The target is the Type IV secretion protein Rhs from Fusobacterium, possibly a single domain of it: MTFGEEIENEIKEFVSRTEDIYYFPDSNYGVEYLNNNFSFLGTKINLSKENNYINYNFKKNNFLDMIKFFEFKKIKEEILASNEIHYIGDGITNSELVFSGKDFLKVLKFLFENIPEHHYFFDENRRWCLLIATEGWIAYGEKSIKK

The starting minibinder is: PSPEEQIEEVARRLGAALGADADEVASHFRTGLRGPIRGLKALSHLVGEKLGAHPGRASYEQIEAIFQASDDAFLRSFLDVLRPVVEDRYRRRA

A model of the two together, with the target as the first chain:
């Protein structure tokens, strides 16, 4: 069993224990969406030019410090209103997860504790994107509506 | 040195450190030029596989030194993805 298969089996087991989380064995949709809609700085999406940009620093590997970001009113409201959140990682995972805002913190906890990569979340309909970096920071931004 | 020459040199050194084919490593960097997330995923899988098959073959410090010798910012940014992969492989083997 390869390391990638070990990681994907952990994700599949997590998904099997939770209702309303959808597992896709490849991340082509999320990767194409991010590549086509955001600019990169080095190997990471650069959200600093997006609307409502927020940069938040937390103590590296500290879940309780990290989740305080999601207590901010704006962030909490956007996530709870989201019906279709996509997750992809930038490293070891191949899969994409799709779920609603009610499951966000549960998914976040699993990923933060078990999956060793930068974590990208986005809601295409609401236009927000979130990056959680293993170095201990979060970037958040929203695509503008062009009209 | 040109970006391609730097990719080839880093790939040669990283391949030697991991026991991996340098041309395969270089191909992942080139994939990253077209789509950074895709290149990072491919390289992360390779690193995870090699470290899983041969515990102790390369340390994060050895990998870090290879990338830090390069003056290409794109190549150096791969370290941010590789560190958690290396640390997790050693933790799982402990």

All structures and binding effects described here are computed predictions, not experimental findings.

With isoleucine in place of binder Glu49, the predicted interaction is greatly weakened. Glu49 rests against target Thr2 and hydrogen-bonds to the backbone of Phe3. An isoleucine side chain cannot form that bond, which may explain the loss, but the variant cannot be placed reliably on the target.

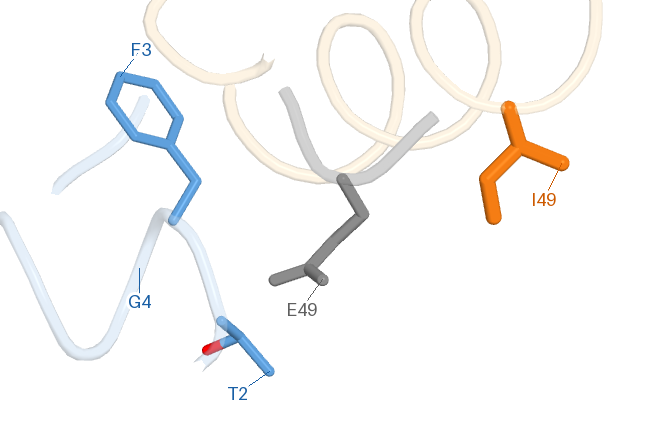
Isoleucine (orange) in place of Glu49 (gray), overlaid on the parent's pose beside target Thr2, Phe3 and Gly4 (blue). These views use one predicted model apiece and draw its polar contacts as dashes; the text counts only contacts that most of the models share.

Glutamate in place of Arg34, with threonine in place of Gly52, is predicted to strengthen binding greatly. Neither original residue touches the target consistently. Glu34 forms a backbone hydrogen bond to target Asn35, while Thr52 grazes target Met1, Thr2 and Phe3. Their contributions cannot be separated, and both enter the parent sequence, on which subsequent variants are built.

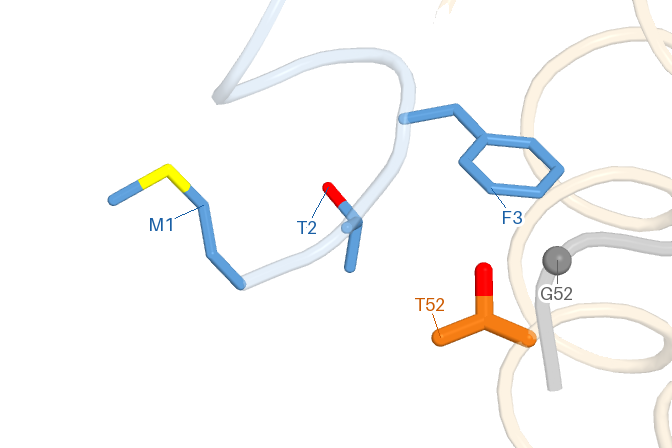
Threonine in place of Gly52, with target Met1, Thr2 and Phe3.

Tyrosine in place of Lys41 is expected to leave the binder far less able to bind. The lysine hydrogen-bonds to the backbones of target Gly89 and Thr93, and to the Thr93 side chain. Tyrosine merely lies against target Ile92, Thr93 and Asn94, suggesting that ring packing is a poor substitute for a flexible amine's hydrogen bonds here.

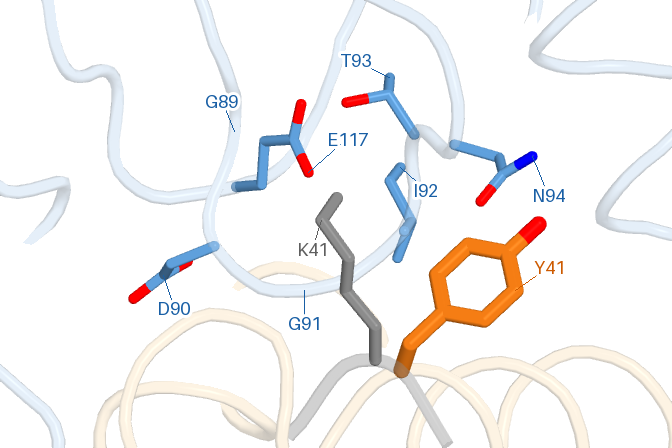
Tyrosine in place of Lys41, with target Gly89 through Asn94.

If the binder takes on asparagine in place of His45 and arginine in place of Phe78, its modelled engagement is severely impaired. Asn45 keeps the histidine's contacts with target Ile92 but loses the hydrogen bond to Asn94. Arg78 meets target Thr43, as phenylalanine does, but brings a charge that may be costly to bury. Either mutation could be responsible.

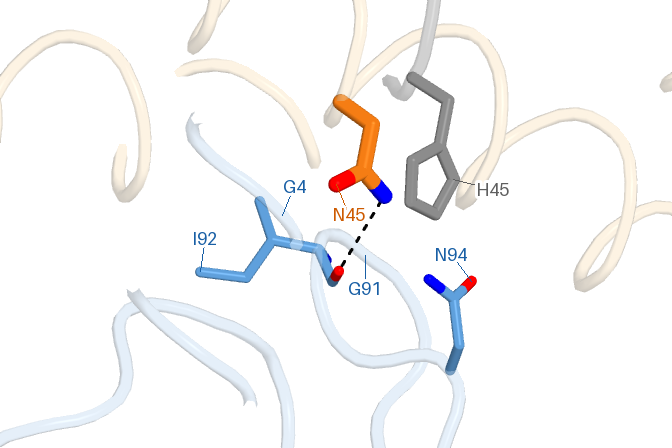
Asparagine in place of His45, with target Gly91, Ile92 and Asn94.

With tyrosine in place of Arg93, predicted affinity stands about level with that of the parent sequence, which is retained. A hydrogen bond to the backbone of target Glu113 gives way to a glancing contact with Glu6, so that bond appears dispensable.

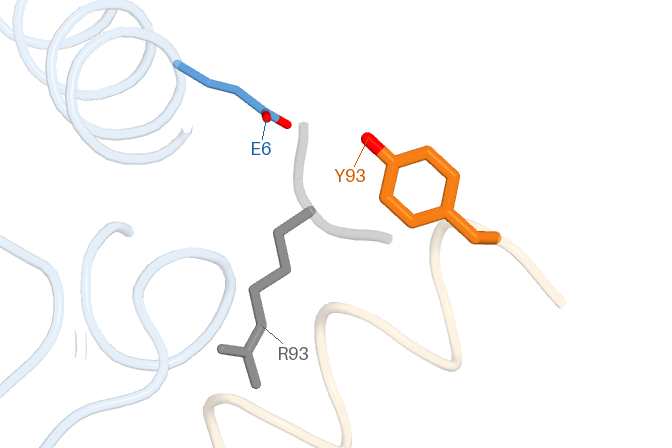
Tyrosine in place of Arg93 near target Glu6, with the parent overlaid on the variant's pose.

In the variant with serine in place of Lys41 and glutamine in place of Arg93, the computed interaction is much weaker. Serine loses the bonds to target Gly89 and Thr93, glutamine makes no lasting contact, and the binder shifts. Since position 93 tolerates tyrosine, the likelier cause is serine's short reach.

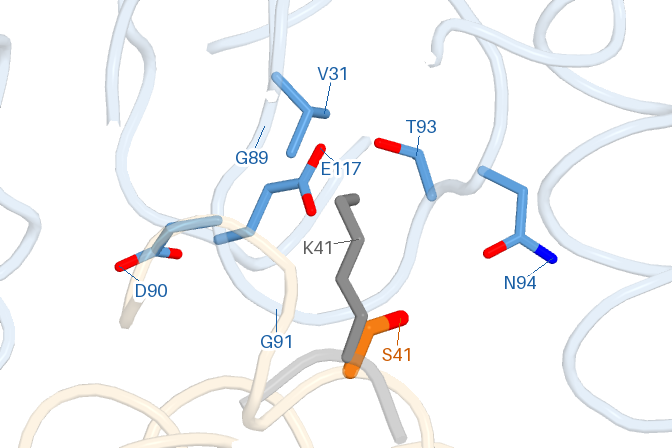
Serine in place of Lys41, with target Gly89, Gly91, Thr93 and Asn94.

The predicted effect of threonine in place of Pro36 and asparagine in place of Arg38 is to weaken binding. The proline ring sits against target Phe40 and Thr43, whereas threonine only brushes target Asn35. Binder residue 38 skims target Val31 in both designs, so lost proline packing is a plausible, though not isolated, cause.

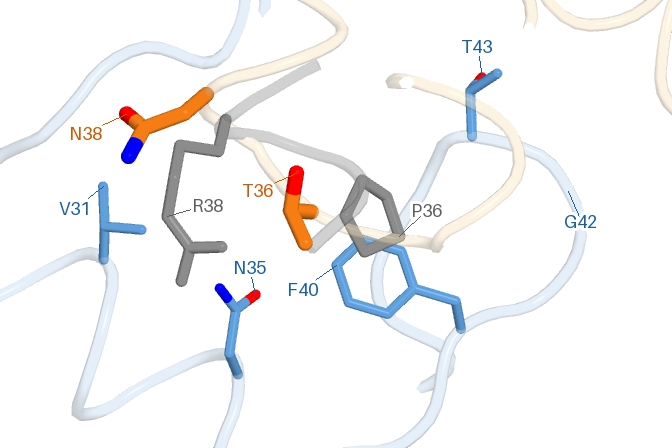
Threonine in place of Pro36 and asparagine in place of Arg38, with target Val31, Asn35, Phe40 and Thr43.

Asparagine in place of Gly35, with alanine in place of Leu40, is expected to leave the binder better able to bind. Where glycine makes only slight contact, the new loop asparagine packs against the target's own Asn35 and hydrogen-bonds to target Glu32. Alanine gives up most of leucine's contact with target Thr43 and Asp90. The polar gain may outweigh that loss, and both mutations are carried forward.

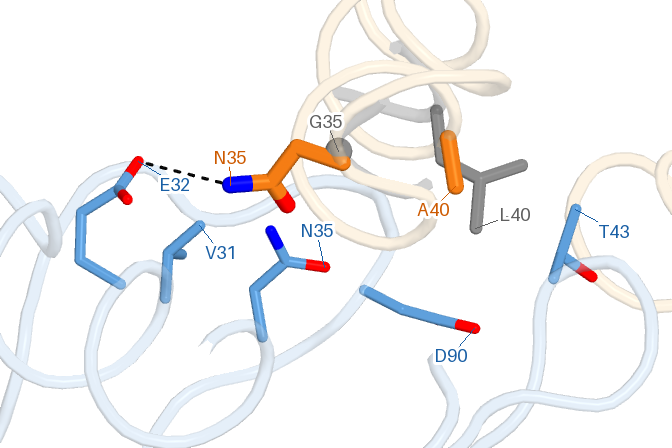
Asparagine in place of Gly35 and alanine in place of Leu40, with target Glu32, Asn35, Thr43 and Asp90.

If the binder takes on threonine in place of its new Asn35 and methionine in place of Pro36, its predicted engagement is impaired. Methionine preserves contact with target Phe40 and Thr43, but threonine loses the hydrogen bond to target Glu32. That loss may be responsible, as may the removal of proline's backbone rigidity.

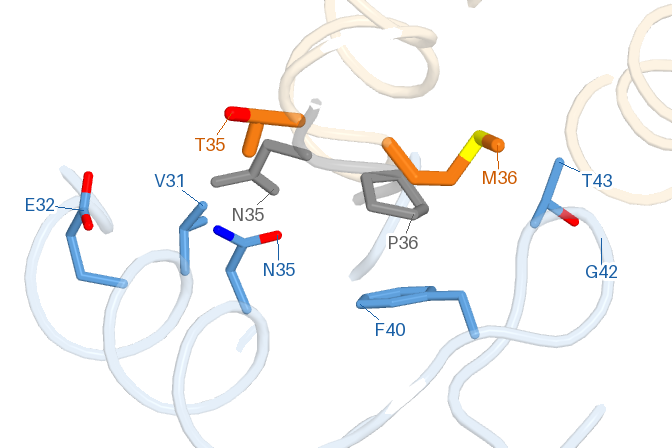
Threonine in place of Asn35 and methionine in place of Pro36, with target Glu32, Asn35, Phe40 and Thr43.

With glycine in place of Ile37 and leucine in place of Pro84, computed affinity stands far below that of the parent sequence. Ile37 nestles among target Val31, Leu34, Phe40, Ile88, Asp90 and Tyr120, a largely hydrophobic patch that glycine leaves almost uncovered. Leu84 keeps contact with target Pro116 and trades Thr134 for Glu117. The missing isoleucine probably matters more, though it is not tested alone.

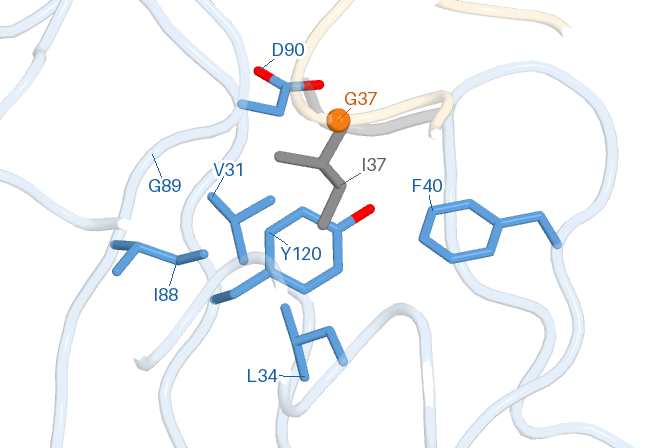
Glycine in place of Ile37, with target Val31, Leu34, Phe40, Ile88 and Tyr120.

In the variant with glycine in place of Glu34, the modelled interaction is essentially preserved. The hydrogen bond to target Asn35 comes from the binder's backbone and survives, suggesting that the side chain adds little. The parent sequence keeps Glu34.

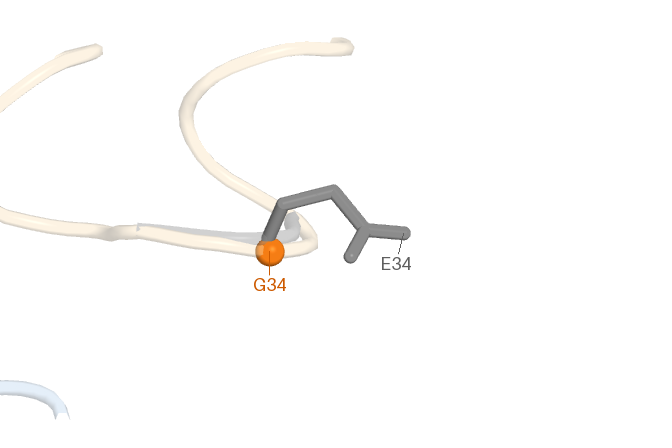
Glycine in place of Glu34, with no target residue close enough to draw.

Glycine in place of Ile37, now with arginine in place of Asp80, is predicted to weaken binding greatly. The hydrophobic side chain is again removed, and arginine cannot reproduce aspartate's salt bridge to target Lys44, although it might suit the neighboring target Glu135. No dependable bound structure emerges, so these explanations remain tentative.

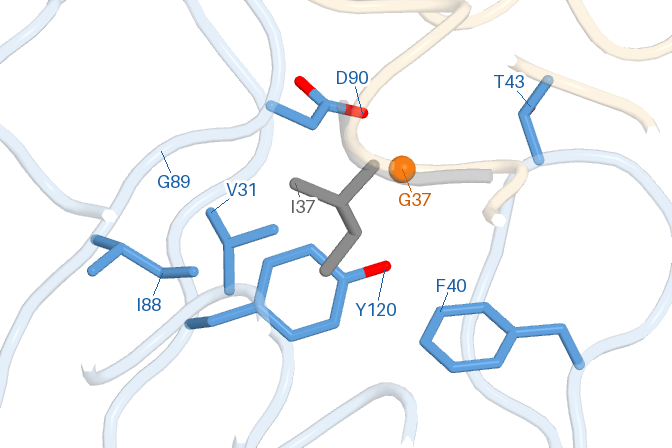
Glycine in place of Ile37, overlaid on the parent's pose with target Val31, Phe40, Ile88 and Tyr120.

Phenylalanine in place of Arg89 is expected to leave the binder better able to bind. Arginine lies against target Phe3 and forms a salt bridge with Glu6, while phenylalanine keeps only the Phe3 contact. Binder Thr52 also gains packing against target Thr2 and a hydrogen bond to the Phe3 backbone. An aromatic partner apparently suits this surface well enough to offset the lost charge pair, and Phe89 joins the parent sequence.

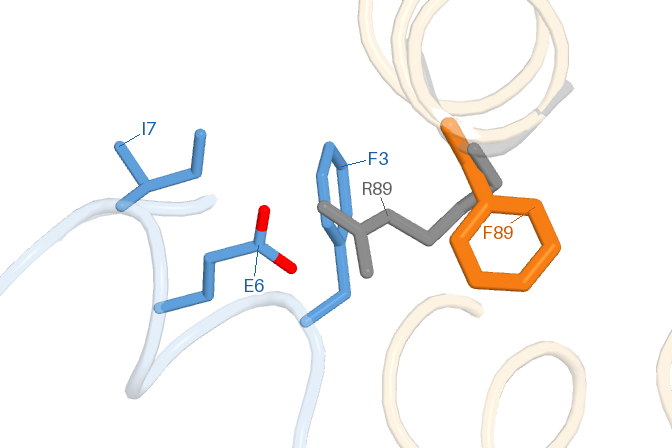
Phenylalanine in place of Arg89, with target Phe3, Glu6 and Ile7.

If the binder takes on leucine in place of Glu34 and asparagine in place of Glu49, its predicted engagement is roughly preserved. Leu34 retains the backbone bond to target Asn35, and Asn49 still meets target Thr2. Position 49 may need polarity more than charge, although isoleucine is tested in a different parent sequence. Neither mutation is kept.

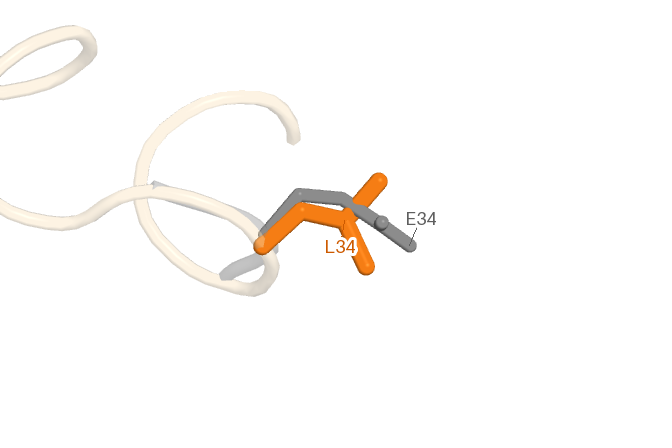
Leucine in place of Glu34, with no target residue near enough to show.

With leucine in place of Ile37 and proline in place of Val81, modelled affinity stands about level with that of the parent sequence, which stays unchanged. Leucine covers much the same patch, losing target Ile88 and gaining Val31, while proline keeps valine's contacts with target Thr43 and Asp90. Hydrophobic bulk at position 37 seems more important than exact shape.

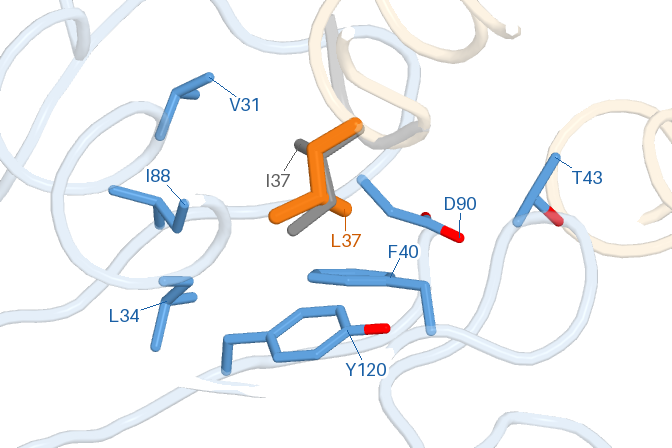
Leucine in place of Ile37, with target Val31, Leu34, Phe40, Ile88 and Tyr120.

In the variant with histidine in place of Ser44 and leucine in place of Asp88, the predicted interaction is greatly weakened. His44 adds target Ile92 to serine's contact with Gly91, while Leu88 keeps aspartate's contacts with target Phe3 and Pro116. Binder His45, however, loses its packing against target Ile92 and its bond to the Thr93 backbone. The larger residue 44 may crowd its neighbor, but Leu88 could also contribute.

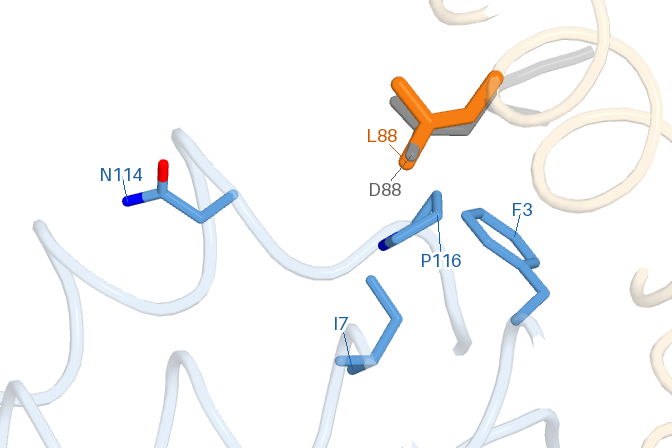
Leucine in place of Asp88, with target Phe3, Ile7, Asn114 and Pro116.

Proline in place of Val81, with serine in place of Asp88, is predicted to leave binding about as it is. Proline retains contact with target Thr43 but not Asp90, and serine still meets target Phe3 and Pro116. The charge at position 88 thus seems unnecessary. Neither mutation is adopted.

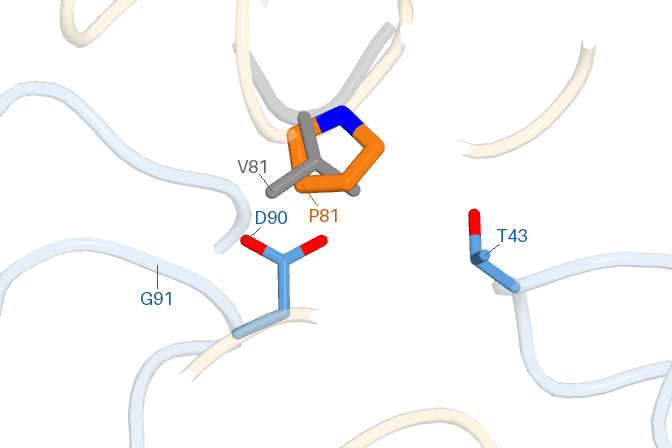
Proline in place of Val81, with target Thr43, Asp90 and Gly91.

Asparagine in place of His45, with proline in place of Ala73, is expected to leave the binder about equally able to bind. Asn45 loses histidine's contacts with target Thr93 but hydrogen-bonds to both Asn94 and the Ile92 backbone. Binder residue 73 has no stable target contact in either form. The result points toward Arg78 as the liability in the earlier Asn45 variant, though the parent sequences differ. The mutations are not carried forward.

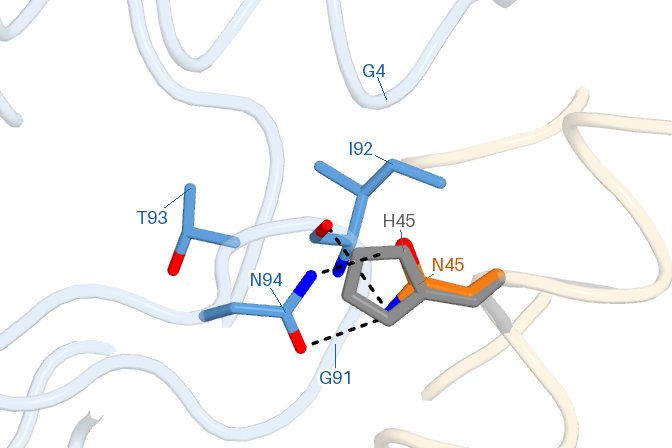
Asparagine in place of His45, with target Ile92, Thr93 and Asn94.

The best design, predicted to bind far better than the start, carries Glu34, Asn35, Ala40, Thr52 and Phe89: PSPEEQIEEVARRLGAALGADADEVASHFRTGLENPIRGAKALSHLVGEKLTAHPGRASYEQIEAIFQASDDAFLRSFLDVLRPVVEDFYRRRA

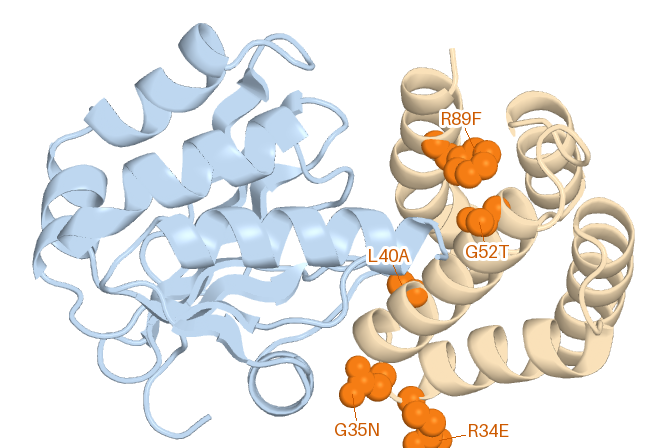
The final complex, with the target pale blue, the binder pale orange and side chains that differ from the start as orange spheres.

Against this target, the predictions favor a bulky aliphatic residue at binder position 37, either isoleucine or leucine, to cover the patch around target Phe40 and Tyr120. They favor lysine at 41 and a hydrogen-bonding histidine or asparagine at 45 to engage target Gly89 through Asn94, and phenylalanine over arginine at 89 against target Phe3. Paired mutations lend less direct support to binder Asn35, Pro36, Thr52 and Phe78, and to a small residue at 44. Positions 34 and 93 appear tolerant.

The predictions disfavor tyrosine at binder position 41 and isoleucine at 49. With the caution that paired mutations require, they also argue against removing the side chain at 37, shortening it at 41, enlarging it at 44, or introducing arginine at 78.